Researcher: The target is a PPOX class F420-dependent oxidoreductase from Anaerolineae.

Target sequence: MSPATQAPFDSLKGENFIRLTTFRKNGTPVPTPVWFARDGDRLIVTTSSKAGKVKRLRHTPHVQLIASGPSGNPRQNATHIEAQAHFLPESQFTYAENALSRKYTWQYALIRLLHRLRGGAKATYFEIRPWAEV

Starting minibinder: SLLKIIVLLVIAEALYQAVKMDDGYTAYFMYFLQKVGKIYEKAKNEGNEEKGIKEVLDAQEEYRSYLRRRRRSQ

Modeller: All structures and changes in binding here are computed predictions, not experimental observations.

Researcher: The first step mutates the binder with Asp22Glu/Asp23Asn/Phe29Met. What do the original residues touch?

Modeller: Both aspartates form salt bridges with the target's Lys53. Asp23 also hydrogen-bonds to its Thr47, Ser48 and His115, while Phe29 rests on its Leu114. Predicted affinity decreases sharply, and the variant cannot be placed reliably. Losing the charge at 23 may contribute.

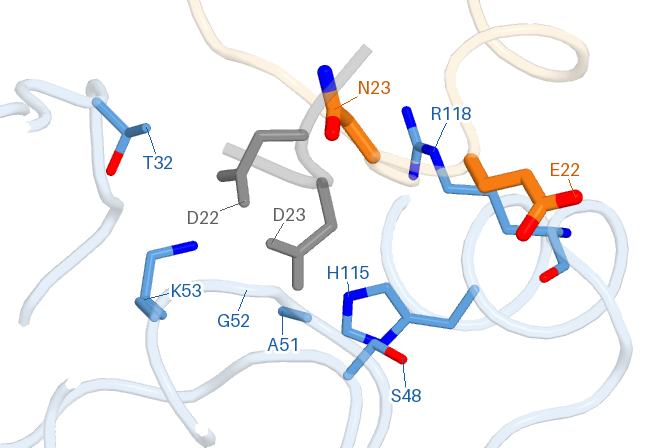
Asp22Glu/Asp23Asn near target Lys53 and His115, overlaid on the earlier pose, with old side chains gray, new ones orange and target residues blue. The close-ups each come from a single predicted structure, whose polar contacts are dashed; the text goes by what most predictions agree on, which may be fewer bonds.

Researcher: What about Phe29Trp/Tyr66His?

Modeller: Besides Phe29's contact with target Leu114, this affects Tyr66's hydrogen bond to the target's Ser71 backbone. The variant is far inferior by the score, with an uncertain pose. Tryptophan may be too bulky, or histidine too short.

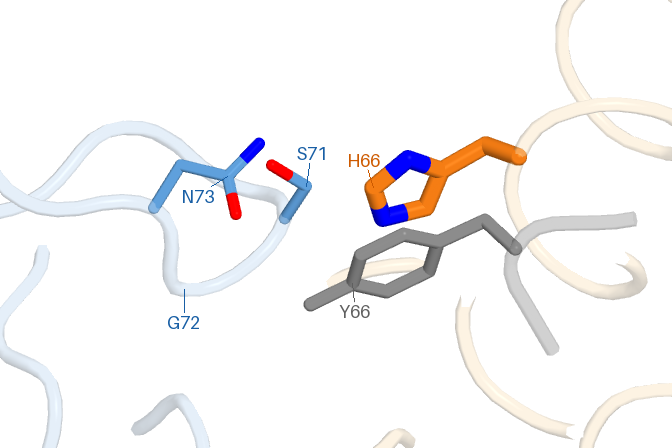
Tyr66His beside target Ser71 and Asn73.

Researcher: And Ala27Thr/Tyr28Glu/Gln74Trp?

Modeller: Ala27 sits against target Phe17 and Trp35, Tyr28 against Ser71, and Gln74 makes a backbone hydrogen bond to Arg24. The set is predicted to impair binding severely. No dependable pose emerges, but threonine could crowd the aromatic rings that alanine fits against.

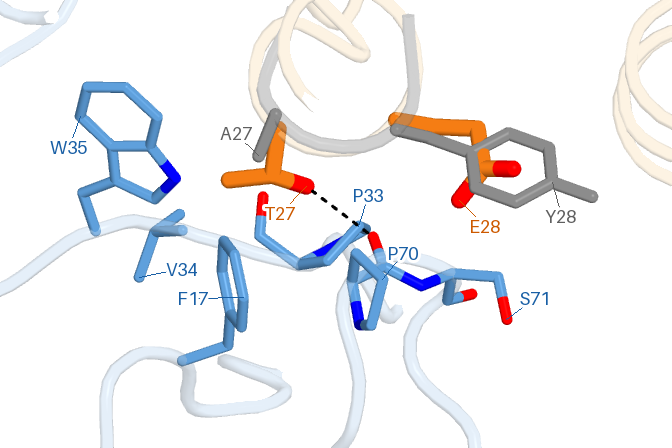
Ala27Thr/Tyr28Glu near target Phe17, Trp35 and Ser71.

Researcher: Next is Val19Ala/Met21Gln/Arg70Val.

Modeller: Val19 leans on target Arg118, Met21 hydrogen-bonds to it through the backbone, and Arg70 has no lasting partner. This comes out behind in the prediction. Its placement is unreliable, leaving the cause open.

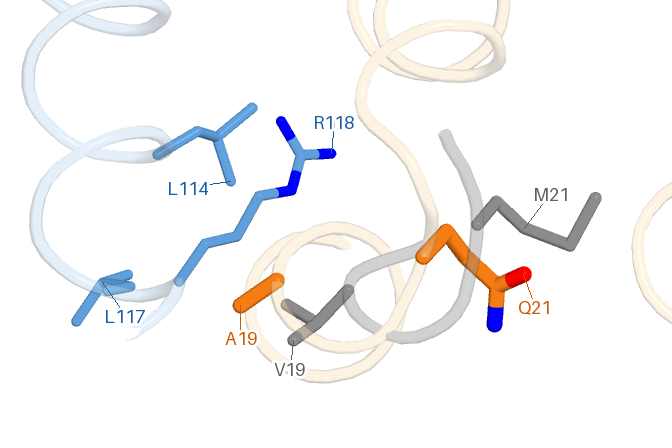
Val19Ala/Met21Gln near target Leu117 and Arg118.

Researcher: How does Asp23Gly/Thr26Gly/Ala27Leu fare?

Modeller: Asp23 holds its polar network, Ala27 meets the target's aromatic pair, and Thr26 touches target Ile111 and Leu114 while hydrogen-bonding to Arg118. Predicted affinity decreases steeply, with no trustworthy pose. Glycines offer no side-chain contacts and probably loosen the binder's second helix.

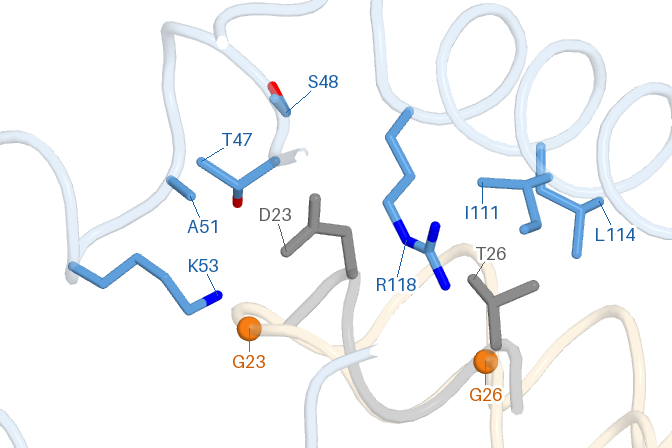
Asp23Gly/Thr26Gly overlaid on the earlier pose, near target Lys53, Ile111 and Arg118.

Researcher: What happens with Val19Gln/Phe29Tyr?

Modeller: Val19 lies against target Arg118 and Phe29 against Leu114. The pair is inferior by the score, and its position is uncertain. Both mutations add polar groups, which may suit this largely nonpolar target helix poorly.

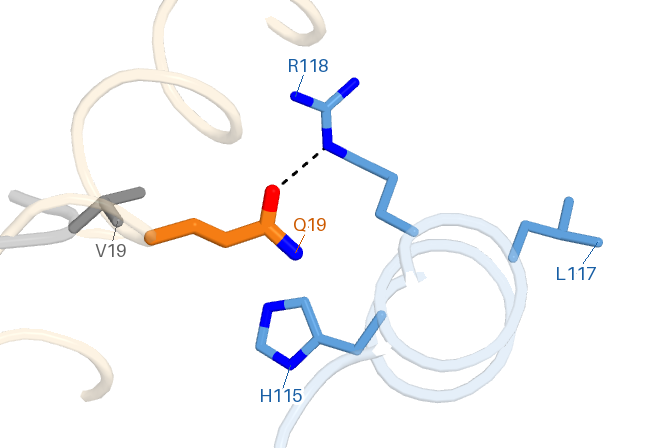
Val19Gln near target Leu117 and Arg118.

Researcher: Then Asp23Asn/Gly24Ile/Tyr28Met?

Modeller: Asp23 pairs with target Lys53, Gly24 grazes Pro33, Trp35 and Lys53, and Tyr28 contacts Ser71. The variant falls far behind in the prediction, without a settled pose. Neutralizing 23 is again a suspect, as is adding bulk at 24.

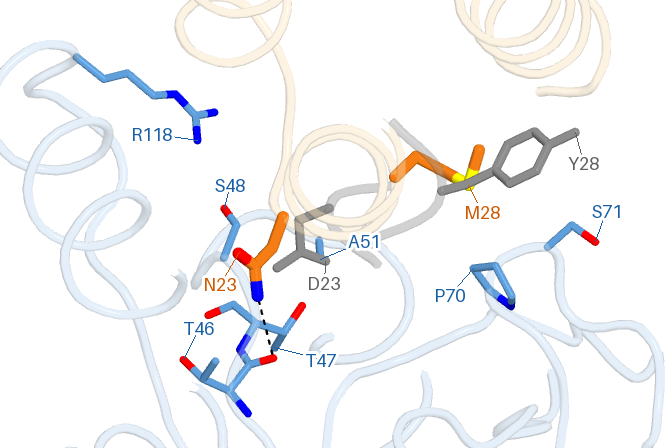
Asp23Asn/Tyr28Met near target Thr47, Ser48 and Ser71.

Researcher: And Tyr25Glu/Tyr66Phe/Gln74Ile?

Modeller: Tyr25 covers target Pro33, Tyr66 bonds to Ser71, and Gln74's backbone bonds to Arg24. These mutations are predicted to impair binding. The pose is doubtful, though phenylalanine necessarily lacks the hydroxyl that Tyr66 can donate from.

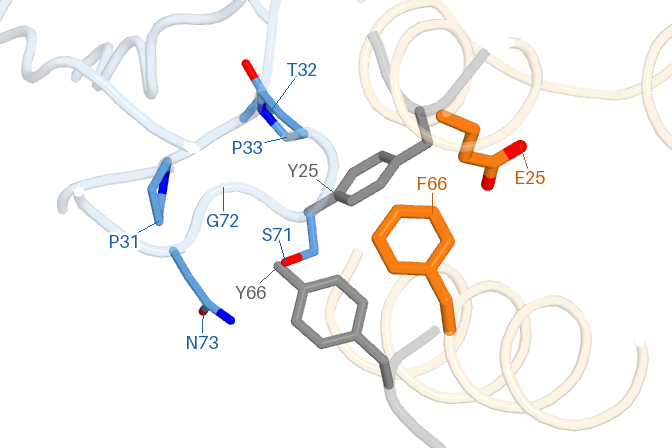
Tyr25Glu/Tyr66Phe near target Pro33 and Ser71.

Researcher: What about Asp23Glu/Tyr25Leu/Thr26Val?

Modeller: Asp23 bridges to target Lys53, Tyr25 touches Pro33, and Thr26 hydrogen-bonds to Arg118. Predicted affinity decreases greatly, so the starting sequence remains the best design so far. There is no reliable pose, but valine's lack of threonine's hydroxyl could matter.

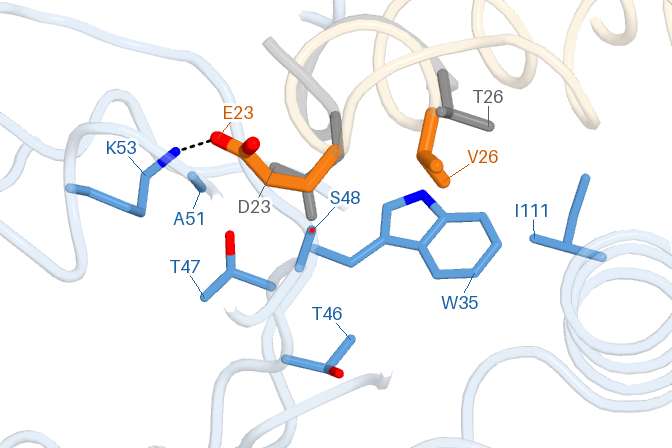
Asp23Glu/Thr26Val near target Ser48, Lys53 and Ile111.

Researcher: The next step is Asp23Glu/Gln34Leu/Tyr63Phe.

Modeller: Asp23 has its network around target Thr47 and Lys53, while Gln34 and Tyr63 make no persistent target contact. This is far superior by the score and becomes the best design so far.

The binder shifts. Leu34 now nestles against target Asn16, Phe17, Tyr104 and Gln107, Glu23 touches Ser48, and Phe63 still has no steady partner. The first helix gains contacts with target Trp106, Leu113 and Leu114, while Asp22 loses Thr32 and Lys53, and Tyr25 loses Pro33. Leucine covering a partly aromatic patch is a plausible reason, though no mutation is isolated.

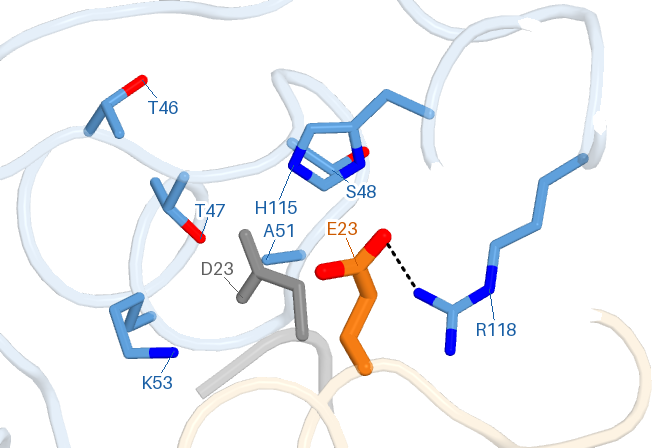
Asp23Glu near target Ser48, Lys53 and Arg118.

Researcher: On that design, what does Val19Ala/Lys51Glu do?

Modeller: Val19 now touches target Leu114 and Leu117, and Lys51 has no regular target contact. Predicted affinity increases, and both mutations are carried forward. Ala19 keeps only Leu117, and Glu51 gains no partner, so the contacts do not explain the gain. Val19Ala was also in an earlier losing set, so the accompanying mutations or the pose seem to matter.

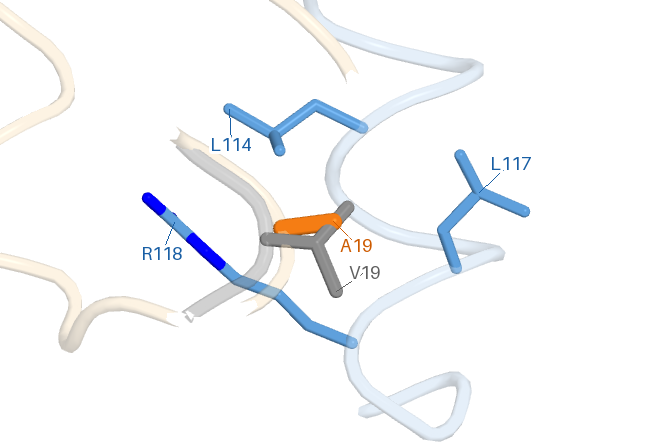
Val19Ala beside target Leu114 and Leu117.

Researcher: Next, Ala19Asn/Glu23Asp/Met30Ala?

Modeller: Ala19 meets target Leu117, and Glu23 touches Ser48 and forms a salt bridge with Arg118. Met30 sits among target Phe17, Trp35, Tyr104, Gln107 and Ile111. The set is predicted to impair binding heavily, and no pose is convincing. Alanine would probably leave methionine's pocket largely empty.

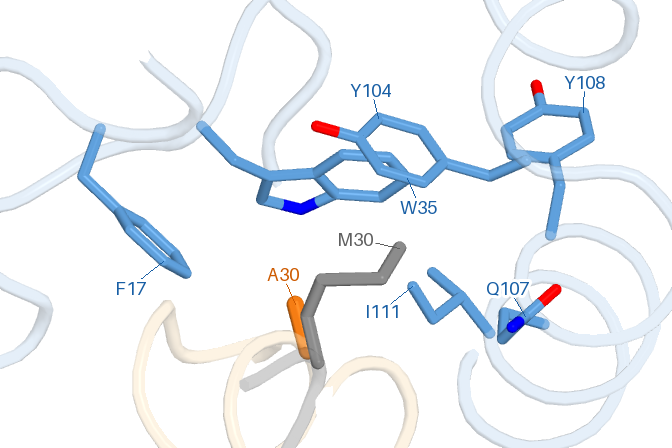
Met30Ala among target Phe17, Trp35, Tyr104 and Ile111.

Researcher: And Ala27Pro/Phe29Trp/Leu34His?

Modeller: Ala27 contacts target Phe17 and Pro33, Phe29 lies on Ile111 and Leu114, and Leu34 covers the patch by Tyr104. This comes out far behind in the prediction, with placement unresolved. Proline may distort the main binding helix, and histidine makes a hydrophobic contact more polar.

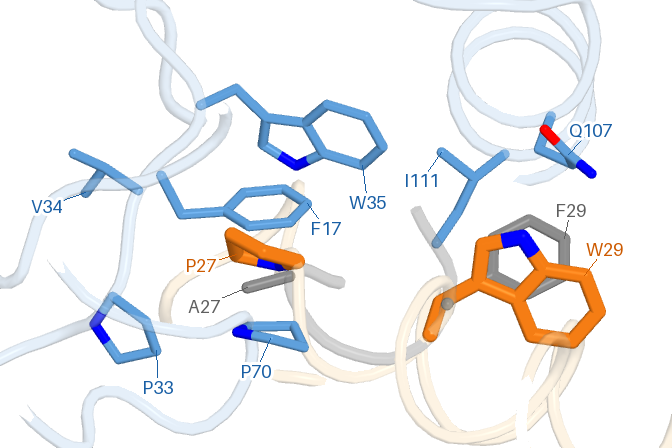
Ala27Pro/Phe29Trp near target Phe17, Pro33 and Ile111.

Researcher: How about Leu8Pro/Val10Ala/Tyr25Val?

Modeller: None of the three holds a steady target contact at this point. The combination is predicted to improve binding and becomes the best design so far. Val25 only brushes target Arg118, and Pro8 and Ala10 form no lasting contacts. Elsewhere, the binder's Ile11 and Phe29 both gain target Leu110, while Glu23 leaves Ser48. A small repacking against the target helix may be responsible.

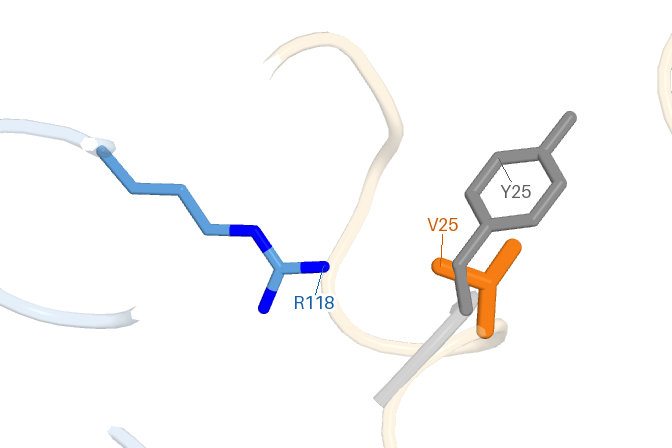
Tyr25Val beside target Arg118.

Researcher: What of Ala19Ile/Glu23Asp/Gly24Tyr?

Modeller: Ala19 rests on target Leu117, and Gly24 skims Pro33. Glu23 now hydrogen-bonds to target Thr47, touches Ala51 and pairs with Arg118. By the score the variant is much inferior, and its pose is unclear. Aspartate may be too short for the shifted arrangement, or tyrosine too large for glycine's place.

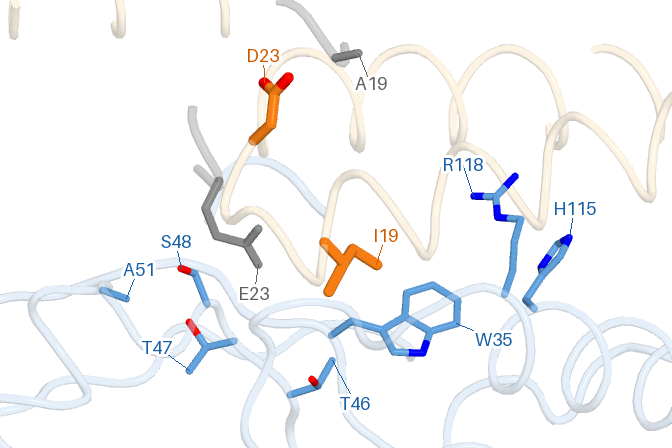
Glu23Asp/Ala19Ile near target Thr47, Ala51 and Arg118.

Researcher: Then Leu15Arg/Met30Trp/Tyr66His?

Modeller: Leu15 lies against target Leu113, Leu114 and Leu117, Met30 fills its pocket by Trp35, and Tyr66 only grazes Ser71. Predicted affinity decreases drastically, with no secure pose. Arginine would bring charge to a leucine patch, and rigid tryptophan may not fit where flexible methionine does.

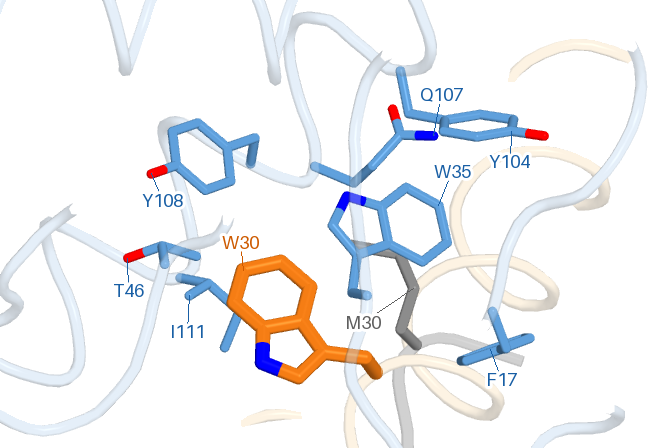
Met30Trp among target Phe17, Trp35, Tyr104 and Ile111.

Researcher: What does Ala18Arg/Phe29Met do?

Modeller: Ala18 touches target Leu114 and makes a backbone hydrogen bond to Arg118, while Phe29 spans Leu110, Ile111 and Leu114. The prediction is about level, so neither mutation is kept. Arg18 preserves both contacts, whereas Met29 retains only Ile111. The binder's Val7 replaces Ile11 at target Trp106, Met21 gains Leu114 and His115, and Leu15 loses Leu113 and Leu117. These gains and losses may cancel.

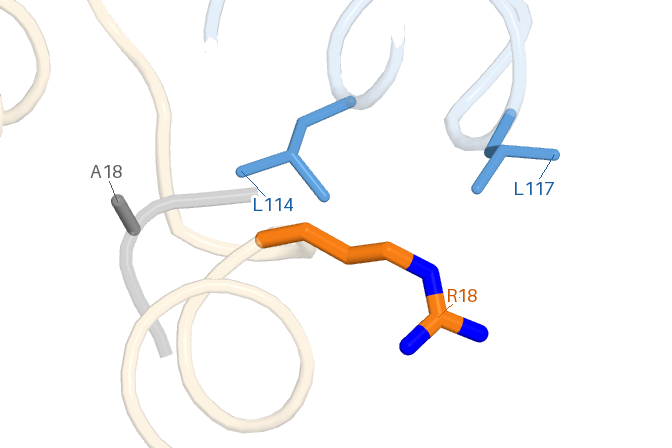
Ala18Arg near target Leu114 and Leu117, with the old binder overlaid on the new pose.

Researcher: And Ala19Ile/Met21Tyr?

Modeller: Ala19 contacts target Leu117, and Met21's backbone bonds to Arg118. The pair is predicted to impair binding greatly. Yet Ile19 reaches both Leu114 and Leu117, and Tyr21 keeps the backbone bond, so the contacts leave the loss unexplained. Extra bulk around the binder's loop is one possibility.

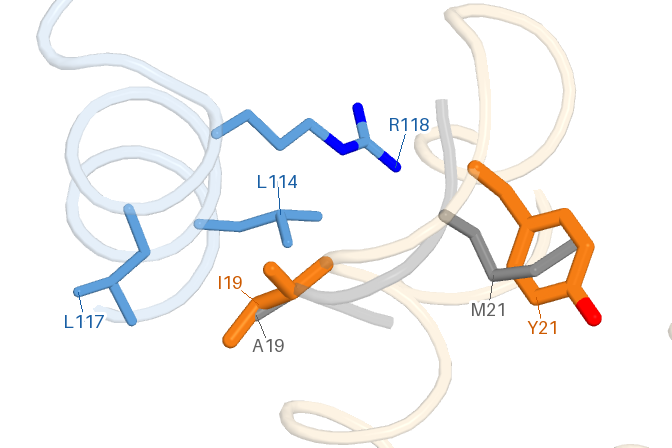
Ala19Ile/Met21Tyr near target Leu114, Leu117 and Arg118.

Researcher: Which design is best overall?

Modeller: The one carrying Leu8Pro/Val10Ala/Val19Ala/Asp23Glu/Tyr25Val/Gln34Leu/Lys51Glu/Tyr63Phe. It comes out far ahead of the start in the prediction, with a confidently modelled interface.

Final sequence: SLLKIIVPLAIAEALYQAAKMDEGVTAYFMYFLLKVGKIYEKAKNEGNEEEGIKEVLDAQEEFRSYLRRRRRSQ

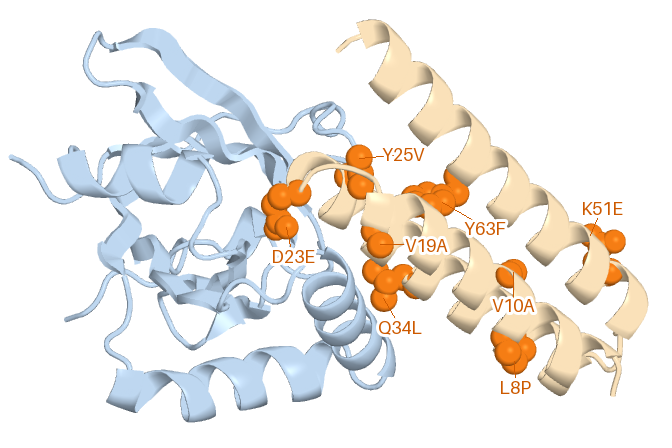
The final complex, with the target pale blue, the binder pale orange and side chains that differ from the start as orange spheres.

Researcher: So what does this target want from a binder?

Modeller: The predictions favor broad hydrophobic coverage. The binder's Ile11, Leu15, Ala18, Ala19, Phe29 and Leu33 line the target helix from Trp106 to Leu117. Flexible Met30 fills the pocket among target Phe17, Trp35, Tyr104 and Ile111, with Leu34 alongside, and the binder's Tyr28 and Tyr31 cover target Pro70.

They also favor polar partners for target Arg118: backbone hydrogen bonds from binder positions 18, 21 and 22, a hydrogen bond from Thr26, and a salt bridge from Glu23, which also reaches target Thr47.

Binder positions 19, 24 and 27 appear to prefer small residues. The predictions argue against shortening Glu23, removing Thr26's hydroxyl, putting charged or polar groups at 15 or 34, placing tryptophan at 29 or 30, trimming Met30 to alanine, and introducing proline into the second helix. Every step combines mutations, so each preference for a single position remains an inference.